User: The target is a tRNA methyltransferase from Bacillaceae, possibly just one domain of it: MKLFETIINMKLNRITTSELLSFSRQQGITLSNTEADHIVALLKGKSVNIFEQTERAKLLVQIEKIIGSERAKHIEQLFYSLTGN
The starting binder is a nanobody: QVQLQESGGGLVQAGESLRLSCAASGGVSRTYPMGWFRQAPGKEREFVASIFELIGLTYAMDFVKGRFTISRDNSKNTLYLQMNSLKPEDTAVYYCAAVRLGPEGEEFVEEYYWGQGTQVTVSS

Modelled complex:
């Protein structure tokens, strides 16, 4: 079992709109409340494993539909920064 | 080389407090989750608490919630564990860890870097 991957995935599974808005502001990504609500709906209760390539790719496609390709690419770059790329 | 050096352990009475420090060097960045583990005599090393500063995430095991607070000073590259209301069952060697989350081929791995440990002894 990978402890830190598990902790991160658990956080995403319980994420709230206010938490997502706070994190996005810290990372320089502006989200509307509506956009954040829609992204939370992709994560909360869905048990997404962002460290699995297929699940991550599907999530990013869905996020792109909500916020556009520029901000979705920024999120993808943050994931690579998180994983030491 | 990543190097971690714990300090702040010692002998204290039950109910007292200690603050552990872990100085990190050798390329530990904000993208490394960091944490505290402990190992009591005759037991396996167990996770205590972690901080992932990049995403503002802290997590602590239930057996220390409300008593222990993890924090990180990025300007000094130092991890802290504030341990309040100590109990004899908190007696252990406390280890600092930094974890690189990175791809190794098609999978992600957790690469652990450990300190040498600092002894905490809580007498009744």
């Amino acid at each position: 079992m990978k402890l830190f991957e598990t902790i991160i995935n658990m956080k995403l599974n319980r994420i709230t709109t206010s938490e997502l808005l706070s994190f996005s502001r810290q990372q320089g990504i502006t989200l509307s409340n509506t956009e954040a609500d829609h992204i939370v709906a992709l994560l909360k209760g869905k048990s997404v494993n962002i460290f699995e390539q297929t699940e991550r790719a599907k999530l990013l496609v869905q996020i792109e539909k909500i916020i556009g390709s520029e901000r979705a690419k920024h999120i993808e770059q943050l994931f690579y920064s998180l994983t030491g790329n | 080389q990543v190097q971690l050096q714990e300090s702040g352990g010692g002998l204290v009475q039950a109910g007292e407090s200690l603050r552990l420090s872990c100085a990190a060097s050798g390329g530990v960045s904000r993208t490394y989750p960091m944490g505290w583990f402990r190992q009591a005599p005759g037991k396996e090393r167990e996770f205590v608490a972690s901080i992932f500063e990049l995403i503002g995430l802290t997590y602590a095991m239930d057996f220390v919630k409300g008593r222990f607070t993890i924090s990180r000073d990025n300007s000094k590259n130092t991890l802290y564990l504030q341990m309040n209301s100590l109990k004899p069952e908190d007696t252990a060697v406390y280890y600092c860890a930094a974890v690189r989350l990175g791809p190794e081929g098609e999978e992600f791995v957790e690469e652990y870097y450990w300190g040498q440990g600092t002894q905490v002894t809580v007498s009744s």
Where do they meet?

Advisor: On a largely helical surface. The nanobody's three binding loops, CDR1, CDR2 and CDR3, and part of its framework cover the target's Leu3, Phe4, Ile7 and Ile8, reaching out to Phe23, Phe51 and Leu82. Numbering is sequential along each chain, with no antibody scheme. Every structure and outcome here is computed rather than measured.

User: Give a verdict on the binder substitutions p.Phe52Leu with p.Gly102Arg: tighter, looser, or the same binding?

Advisor: Tighter, by prediction, so this design becomes the running best. In CDR2, leucine keeps phenylalanine's hydrophobic contacts with the target's Ile8 and Leu82, while Arg102 in CDR3 finds no stable partner. The binder's Thr31 gains a hydrogen bond to the target's Ser81 backbone. The loops may settle better, but neither substitution can be credited alone.

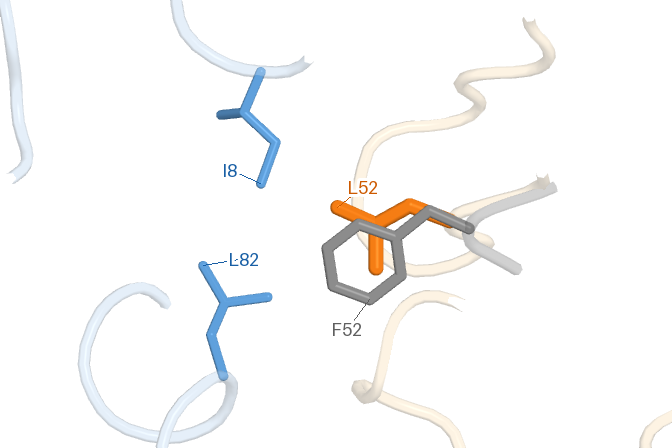
The p.Phe52Leu substitution beside target Ile8 and Leu82, with the old side chain gray, the new one orange and target residues blue. In every panel, a dashed line is a polar contact in that particular model; the description keeps to bonds found in a majority of the models.

User: What is the net effect of p.Phe108Tyr on the running best?

Advisor: Probably a net loss in predicted binding, so Phe108 stays. This CDR3 ring still lies against the target's Phe51, Phe79 and Thr83, but the backbone hydrogen bond to target Lys2 disappears. Accommodating the added hydroxyl may shift the loop.

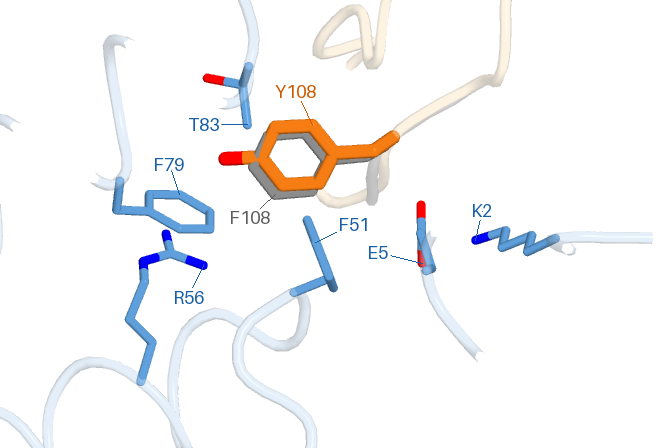
The p.Phe108Tyr substitution with target Lys2, Phe51, Phe79 and Thr83.

User: Explain briefly how p.Gly56Asn changes binding.

Advisor: It leaves predicted binding about as is, and is not adopted. Glycine at this CDR2 position has no lasting contact, and asparagine only grazes the target's Gln26, apparently too little to matter.

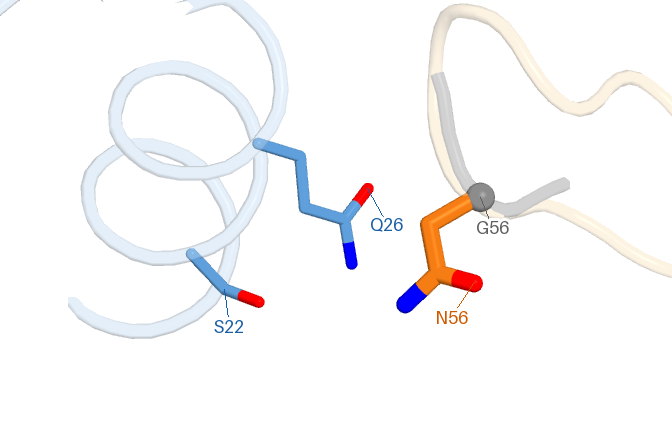
The p.Gly56Asn substitution near target Ser22 and Gln26.

User: What are p.Tyr59Asn and p.Tyr112Asp together likely to do?

Advisor: Likely diminish binding greatly, so both are dropped. Tyr59 in CDR2 rests on the target's Ile7 and Met10, and Tyr112 in CDR3 on its Phe4. Small polar replacements would cover these greasy residues poorly, but the variant has no reliably modelled pose to confirm that.

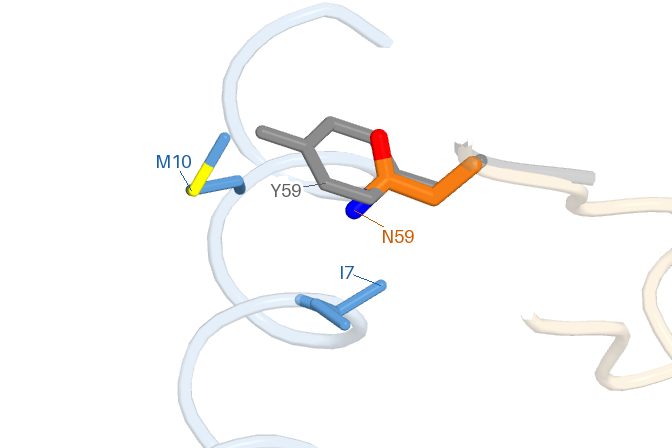
The p.Tyr59Asn substitution, laid onto the earlier design's pose, with target Ile7 and Met10.

User: Suppose someone swaps in p.Glu110Asn. Is that an upgrade?

Advisor: No, a predicted downgrade, and Glu110 stays. This CDR3 glutamate hydrogen-bonds to the backbone of the target's Leu3, Phe4 and Glu5, whereas asparagine merely touches target Lys2. The first turn of a helix exposes backbone NH groups that suit a carboxylate, and a shorter, neutral side chain seems unable to cap them.

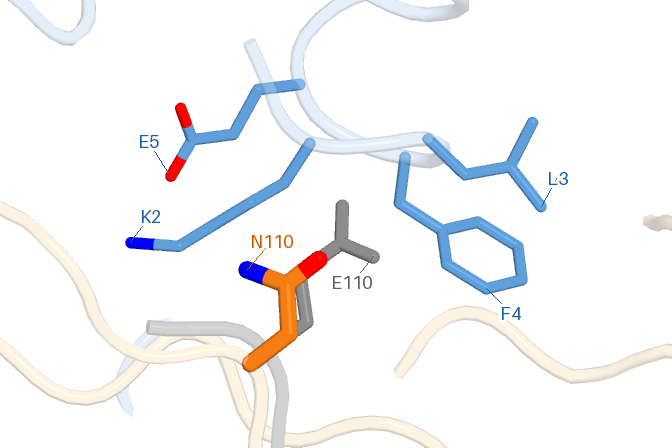
The p.Glu110Asn substitution beside target Lys2, Leu3, Phe4 and Glu5.

User: Tighter, looser, or the same with p.Thr31Ile and p.Phe108Leu?

Advisor: Looser in the model, so neither is kept. In CDR1, isoleucine lacks threonine's hydroxyl and loses the hydrogen bond to the target's Ser81 backbone. Leu108 still reaches target Phe51 and Thr83 and adds Glu5, but gives up Phe79 and the bond to Lys2. Either change could be responsible.

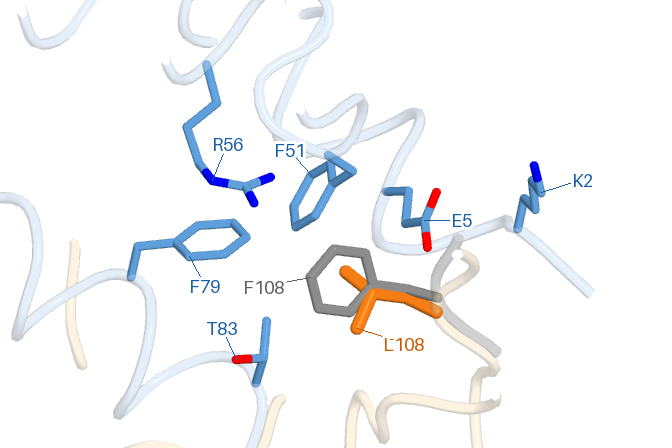
The p.Phe108Leu substitution with target Lys2, Glu5, Phe51, Phe79 and Thr83.

User: What is the net effect of p.Leu57Arg with p.Glu110Val?

Advisor: A large net loss in predicted binding, and the running best stands. No trustworthy pose emerges. Valine cannot make glutamate's hydrogen bonds to the target backbone, and arginine brings positive charge to a CDR2 position where leucine touches the target's Ile7 and Lys11. Both are plausible causes.

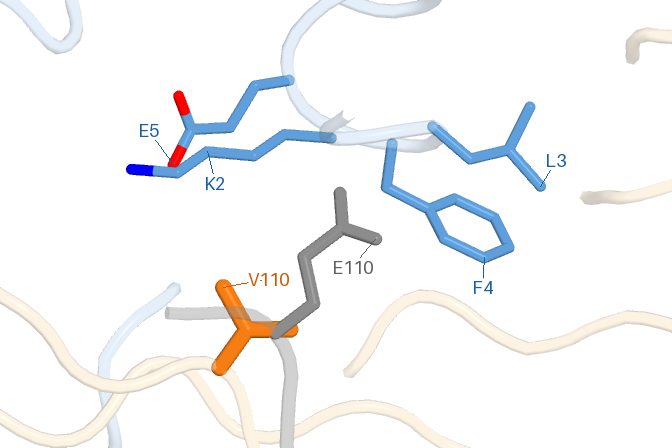
The p.Glu110Val substitution, laid onto the earlier design's pose, with target Lys2 through Glu5.

User: How does p.Tyr59Phe with p.Leu101Phe change binding?

Advisor: It boosts predicted binding, giving a new running best. In CDR3, Phe101 keeps leucine's contacts with the target's Phe51 and Leu82, including a backbone hydrogen bond to the latter, and extends to Phe4, Glu5 and Ile8. Phe59 holds target Ile7 but loses Met10 in this model. The larger ring at 101 plausibly fills hydrophobic space, though its effect is not isolated.

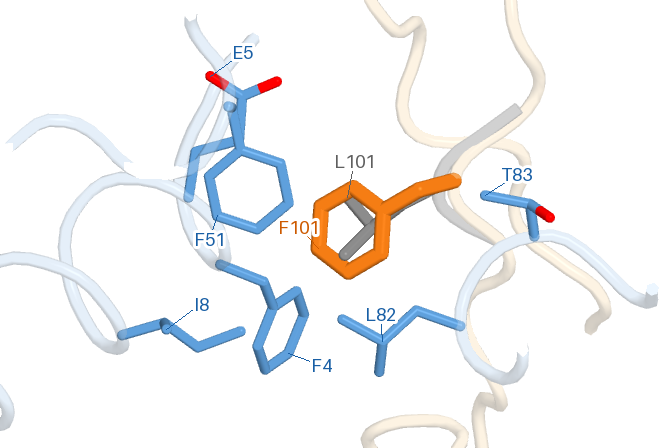
The p.Leu101Phe substitution among target Phe4, Glu5, Ile8, Phe51 and Leu82.

User: What's p.Pro103Tyr likely to do?

Advisor: Likely enhance binding, and this design takes over as the running best. Proline in CDR3 touches only the target's Thr83. Tyrosine adds target Phe79 and hydrogen-bonds to Arg56 and the Phe51 backbone. A ring with a polar tip appears to suit this mixed surface, even though the binder's Thr31 loses its bonds to target Ser81.

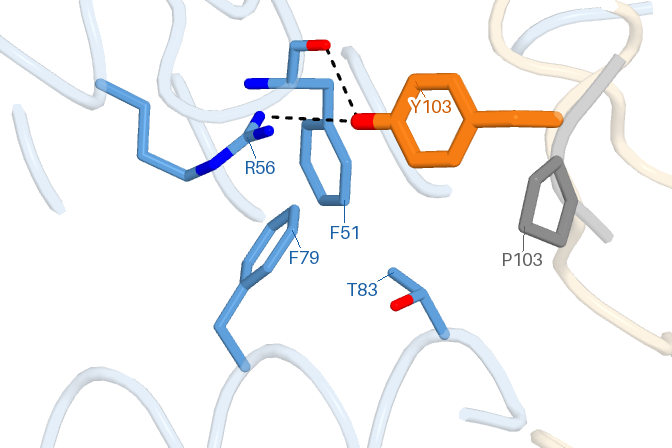
The p.Pro103Tyr substitution with target Phe51, Arg56, Phe79 and Thr83.

User: Would p.Ile55Tyr be an upgrade?

Advisor: No, the prediction is a downgrade, so Ile55 remains. Tyrosine keeps this CDR2 residue's contacts with the target's Phe23 and Leu78, adds Leu82, and hydrogen-bonds to the Leu78 and Phe79 backbone. However, the binder's Phe47 and Ser50 lose target Leu3 and Phe4, respectively. The bulkier side chain may gain locally by displacing the rest of the nanobody.

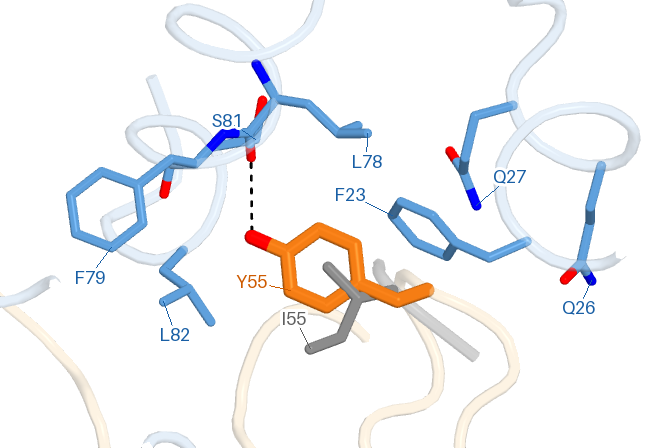
The p.Ile55Tyr substitution with target Phe23, Leu78, Phe79 and Leu82.

User: Give a verdict on p.Gly56Arg with p.Leu57Asp.

Advisor: Far looser, as modelled, and both are discarded. The binder's new Arg56 hydrogen-bonds to the target's Gln26, and Asp57 turns leucine's contact with target Lys11 into a salt bridge. Yet the binder's Leu54, Ile55 and Phe59 each lose a contact. Exposed polar pairs compete with water and may not repay the disturbed packing.

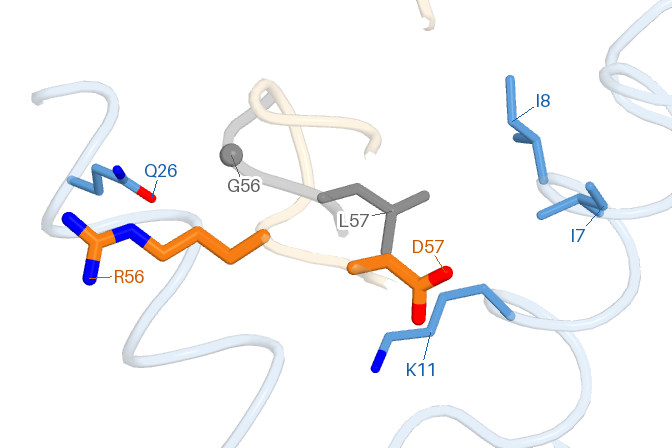
The p.Gly56Arg and p.Leu57Asp substitutions near target Ile7, Ile8, Lys11 and Gln26.

User: What is the net effect of p.Tyr112Leu?

Advisor: A large predicted loss, so Tyr112 stays. In the running best, tyrosine lies against the target's Met1. Leucine moves to target Leu3 and Phe4, while the binder's Phe47 and Ser50 lose their hold on those residues. The interface seems to rearrange, suggesting that hydrophobicity alone is insufficient here.

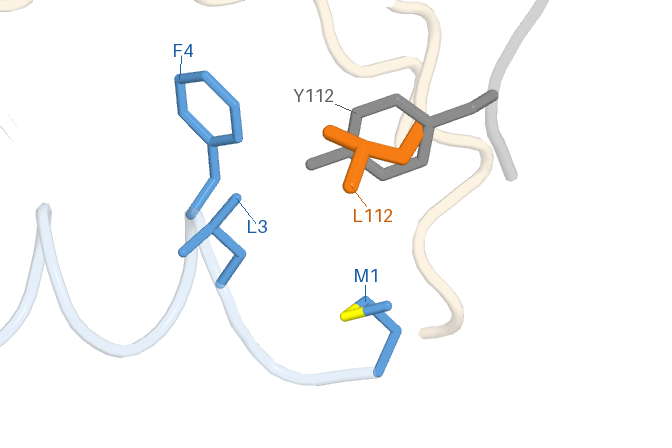
The p.Tyr112Leu substitution with target Met1, Leu3 and Phe4.

User: Explain how p.Arg102Gly with p.Tyr103Trp changes binding.

Advisor: It sharply erodes predicted binding, and neither is kept. Tryptophan lies against the target's Phe79, Tyr80 and Thr83 and hydrogen-bonds to Thr83, but forfeits tyrosine's bonds to target Arg56 and Phe51. Position 102 only brushes target Thr83 either way. The lost bonds may explain the drop, although glycine could also loosen the loop.

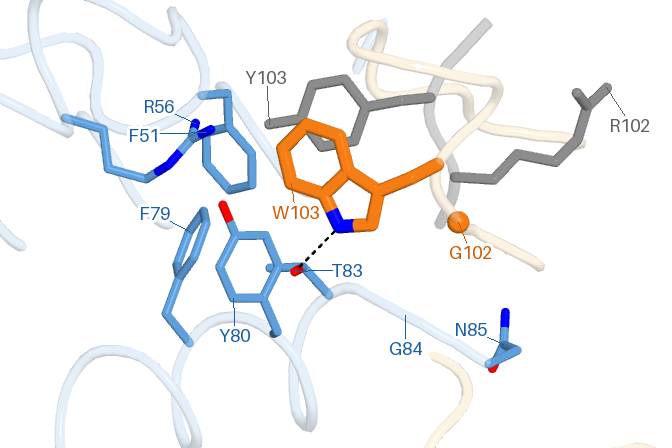
The p.Arg102Gly and p.Tyr103Trp substitutions with target Phe51, Arg56, Phe79, Tyr80 and Thr83.

User: What's p.Leu52Tyr likely to do?

Advisor: Likely diminish binding, so Leu52 is retained. Leucine now contacts the target's Phe4 and Ile8. Tyrosine trades Phe4 for Leu82, bonding to its backbone, while the binder's Leu54 and Ile55 both lose target Leu78. The ring may crowd its CDR2 neighbours out of place.

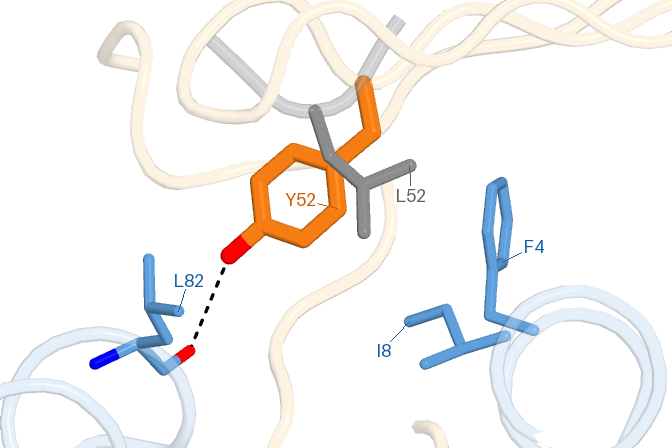
The p.Leu52Tyr substitution with target Phe4, Ile8 and Leu82.

User: Suppose someone swaps in p.Ile55Met and p.Arg102Lys. An upgrade?

Advisor: No, a downgrade by prediction, leaving the running best unchanged. Methionine keeps the target's Phe23 but exchanges Leu78 for Ile8. Lysine, like arginine, only skims target Thr83. Branched isoleucine may fit better than flexible methionine, but the two effects cannot be separated.

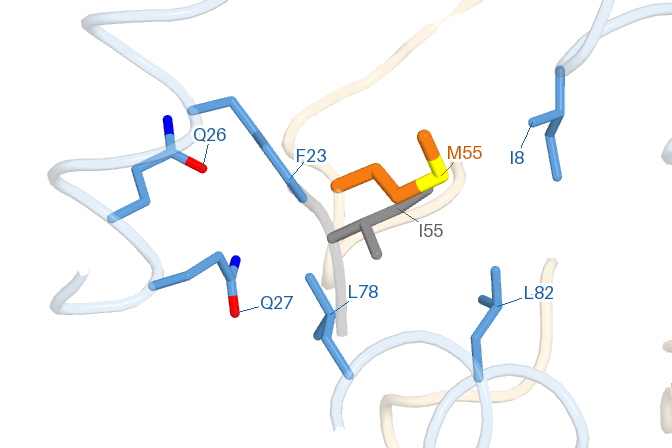
The p.Ile55Met substitution with target Ile8, Phe23 and Leu78.

User: Tighter, looser, or the same with p.Leu52Val and p.Ile55Phe?

Advisor: Looser is the prediction, so neither carries forward. Valine preserves the contacts with the target's Phe4 and Ile8, but Phe55 leaves target Phe23 and Leu78 for Ile8 and Leu12. The binder's Phe59 also loses target Met10 and Lys11. This fits a preference for isoleucine at 55, though the smaller valine may contribute.

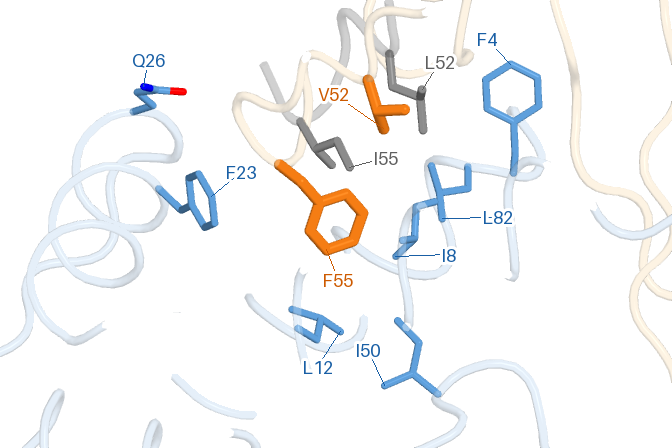
The p.Leu52Val and p.Ile55Phe substitutions with target Phe4, Ile8, Leu12 and Phe23.

User: What is the net effect of p.Tyr112Asp on its own?

Advisor: A large net loss in modelled binding, and it is set aside. Aspartate gives up tyrosine's packing against the target's Met1 and makes only glancing contact with Met1, Leu3 and Phe4. As with leucine, the binder's Phe47 and Ser50 lose contacts, so the aromatic ring may help seat the whole nanobody.

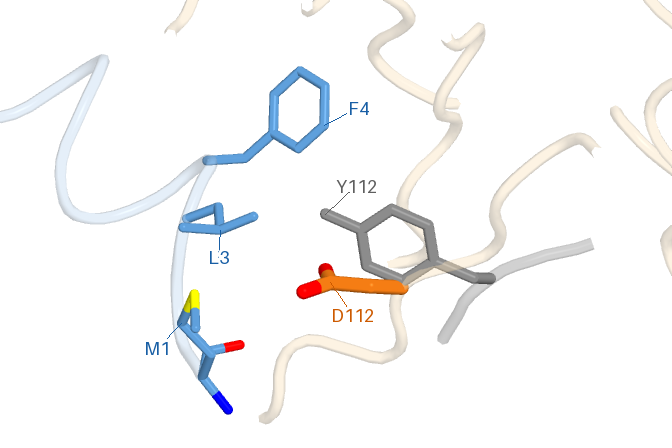
The p.Tyr112Asp substitution with target Met1, Leu3 and Phe4.

User: How does p.Gly56Ala with p.Phe101Gly change binding?

Advisor: It erodes predicted binding severely, so the running best holds. Phe101 nestles among the target's Phe4, Ile8, Leu82 and Thr83, and glycine retains almost none of that contact. Ala56 has no consistent partner. The vacated hydrophobic space is the likelier cause, since asparagine at 56 makes little difference.

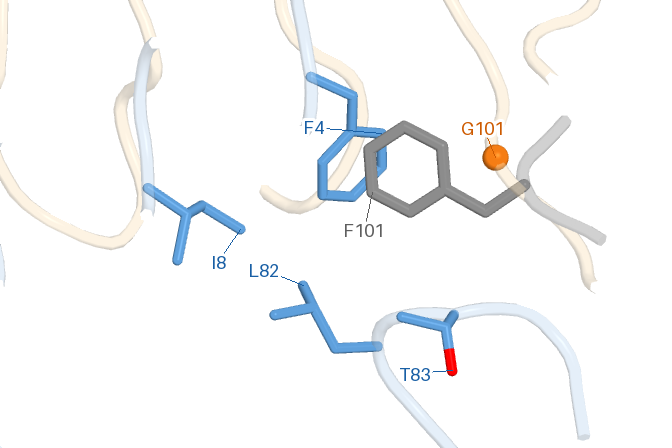
The p.Phe101Gly substitution with target Phe4, Ile8, Leu82 and Thr83.

User: What are p.Glu106Asn and p.Glu110Met likely to do?

Advisor: Likely diminish binding greatly, and neither is adopted. The model cannot place this variant with confidence. Glu106 in CDR3 hardly reaches the target's Gln53, whereas Glu110 bonds to the backbone of target Leu3, Phe4 and Glu5. Methionine has the length but no carboxylate, making it the stronger suspect.

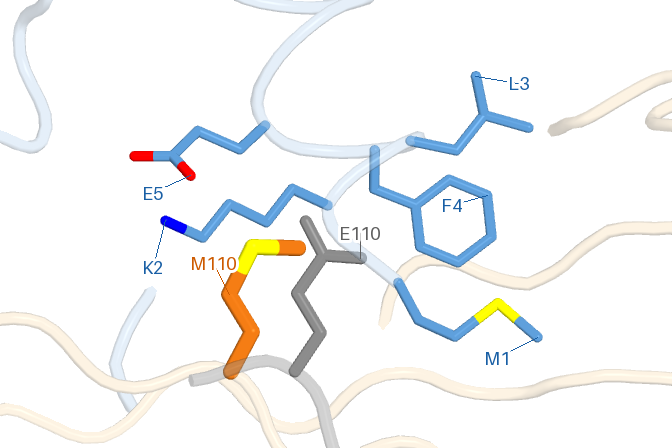
The p.Glu110Met substitution, laid onto the earlier design's pose, with target Met1 through Glu5.

User: Which design is best overall?

Advisor: The one carrying p.Phe52Leu, p.Tyr59Phe, p.Leu101Phe, p.Gly102Arg and p.Pro103Tyr. It is predicted to bind far better than the start, with a confidently modelled interface.
Its sequence is: QVQLQESGGGLVQAGESLRLSCAASGGVSRTYPMGWFRQAPGKEREFVASILELIGLTFAMDFVKGRFTISRDNSKNTLYLQMNSLKPEDTAVYYCAAVRFRYEGEEFVEEYYWGQGTQVTVSS

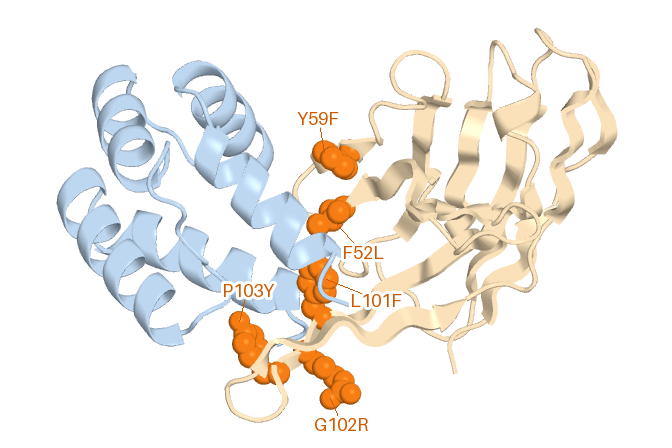
The whole final complex, with the target pale blue, the binder pale orange and side chains that differ from the start as orange spheres.

User: So what does this target want from a binder?

Advisor: The predictions favor hydrophobic cover for the target's Leu3, Phe4, Ile7, Ile8 and Leu82. The binder supplies it through framework Phe37 and Phe47, aliphatic Leu52 and Leu54, and aromatic Phe59 and Phe101. Around that core, they favor the binder's Ile55 against target Phe23 and Leu78, Tyr112 against target Met1 and, less certainly, Phe108 against target Phe51.

They also favor well-placed polar groups on the binder: the Glu110 carboxylate at the start of the target's first helix, and Tyr103 reaching target Arg56 and the Phe51 backbone.

They disfavor removing that carboxylate, shrinking the rings at binder positions 101 and 112, putting tyrosine at 52 or 55, and charging 56 and 57 together. A new hydrogen bond or salt bridge tends not to pay when the surrounding packing is lost.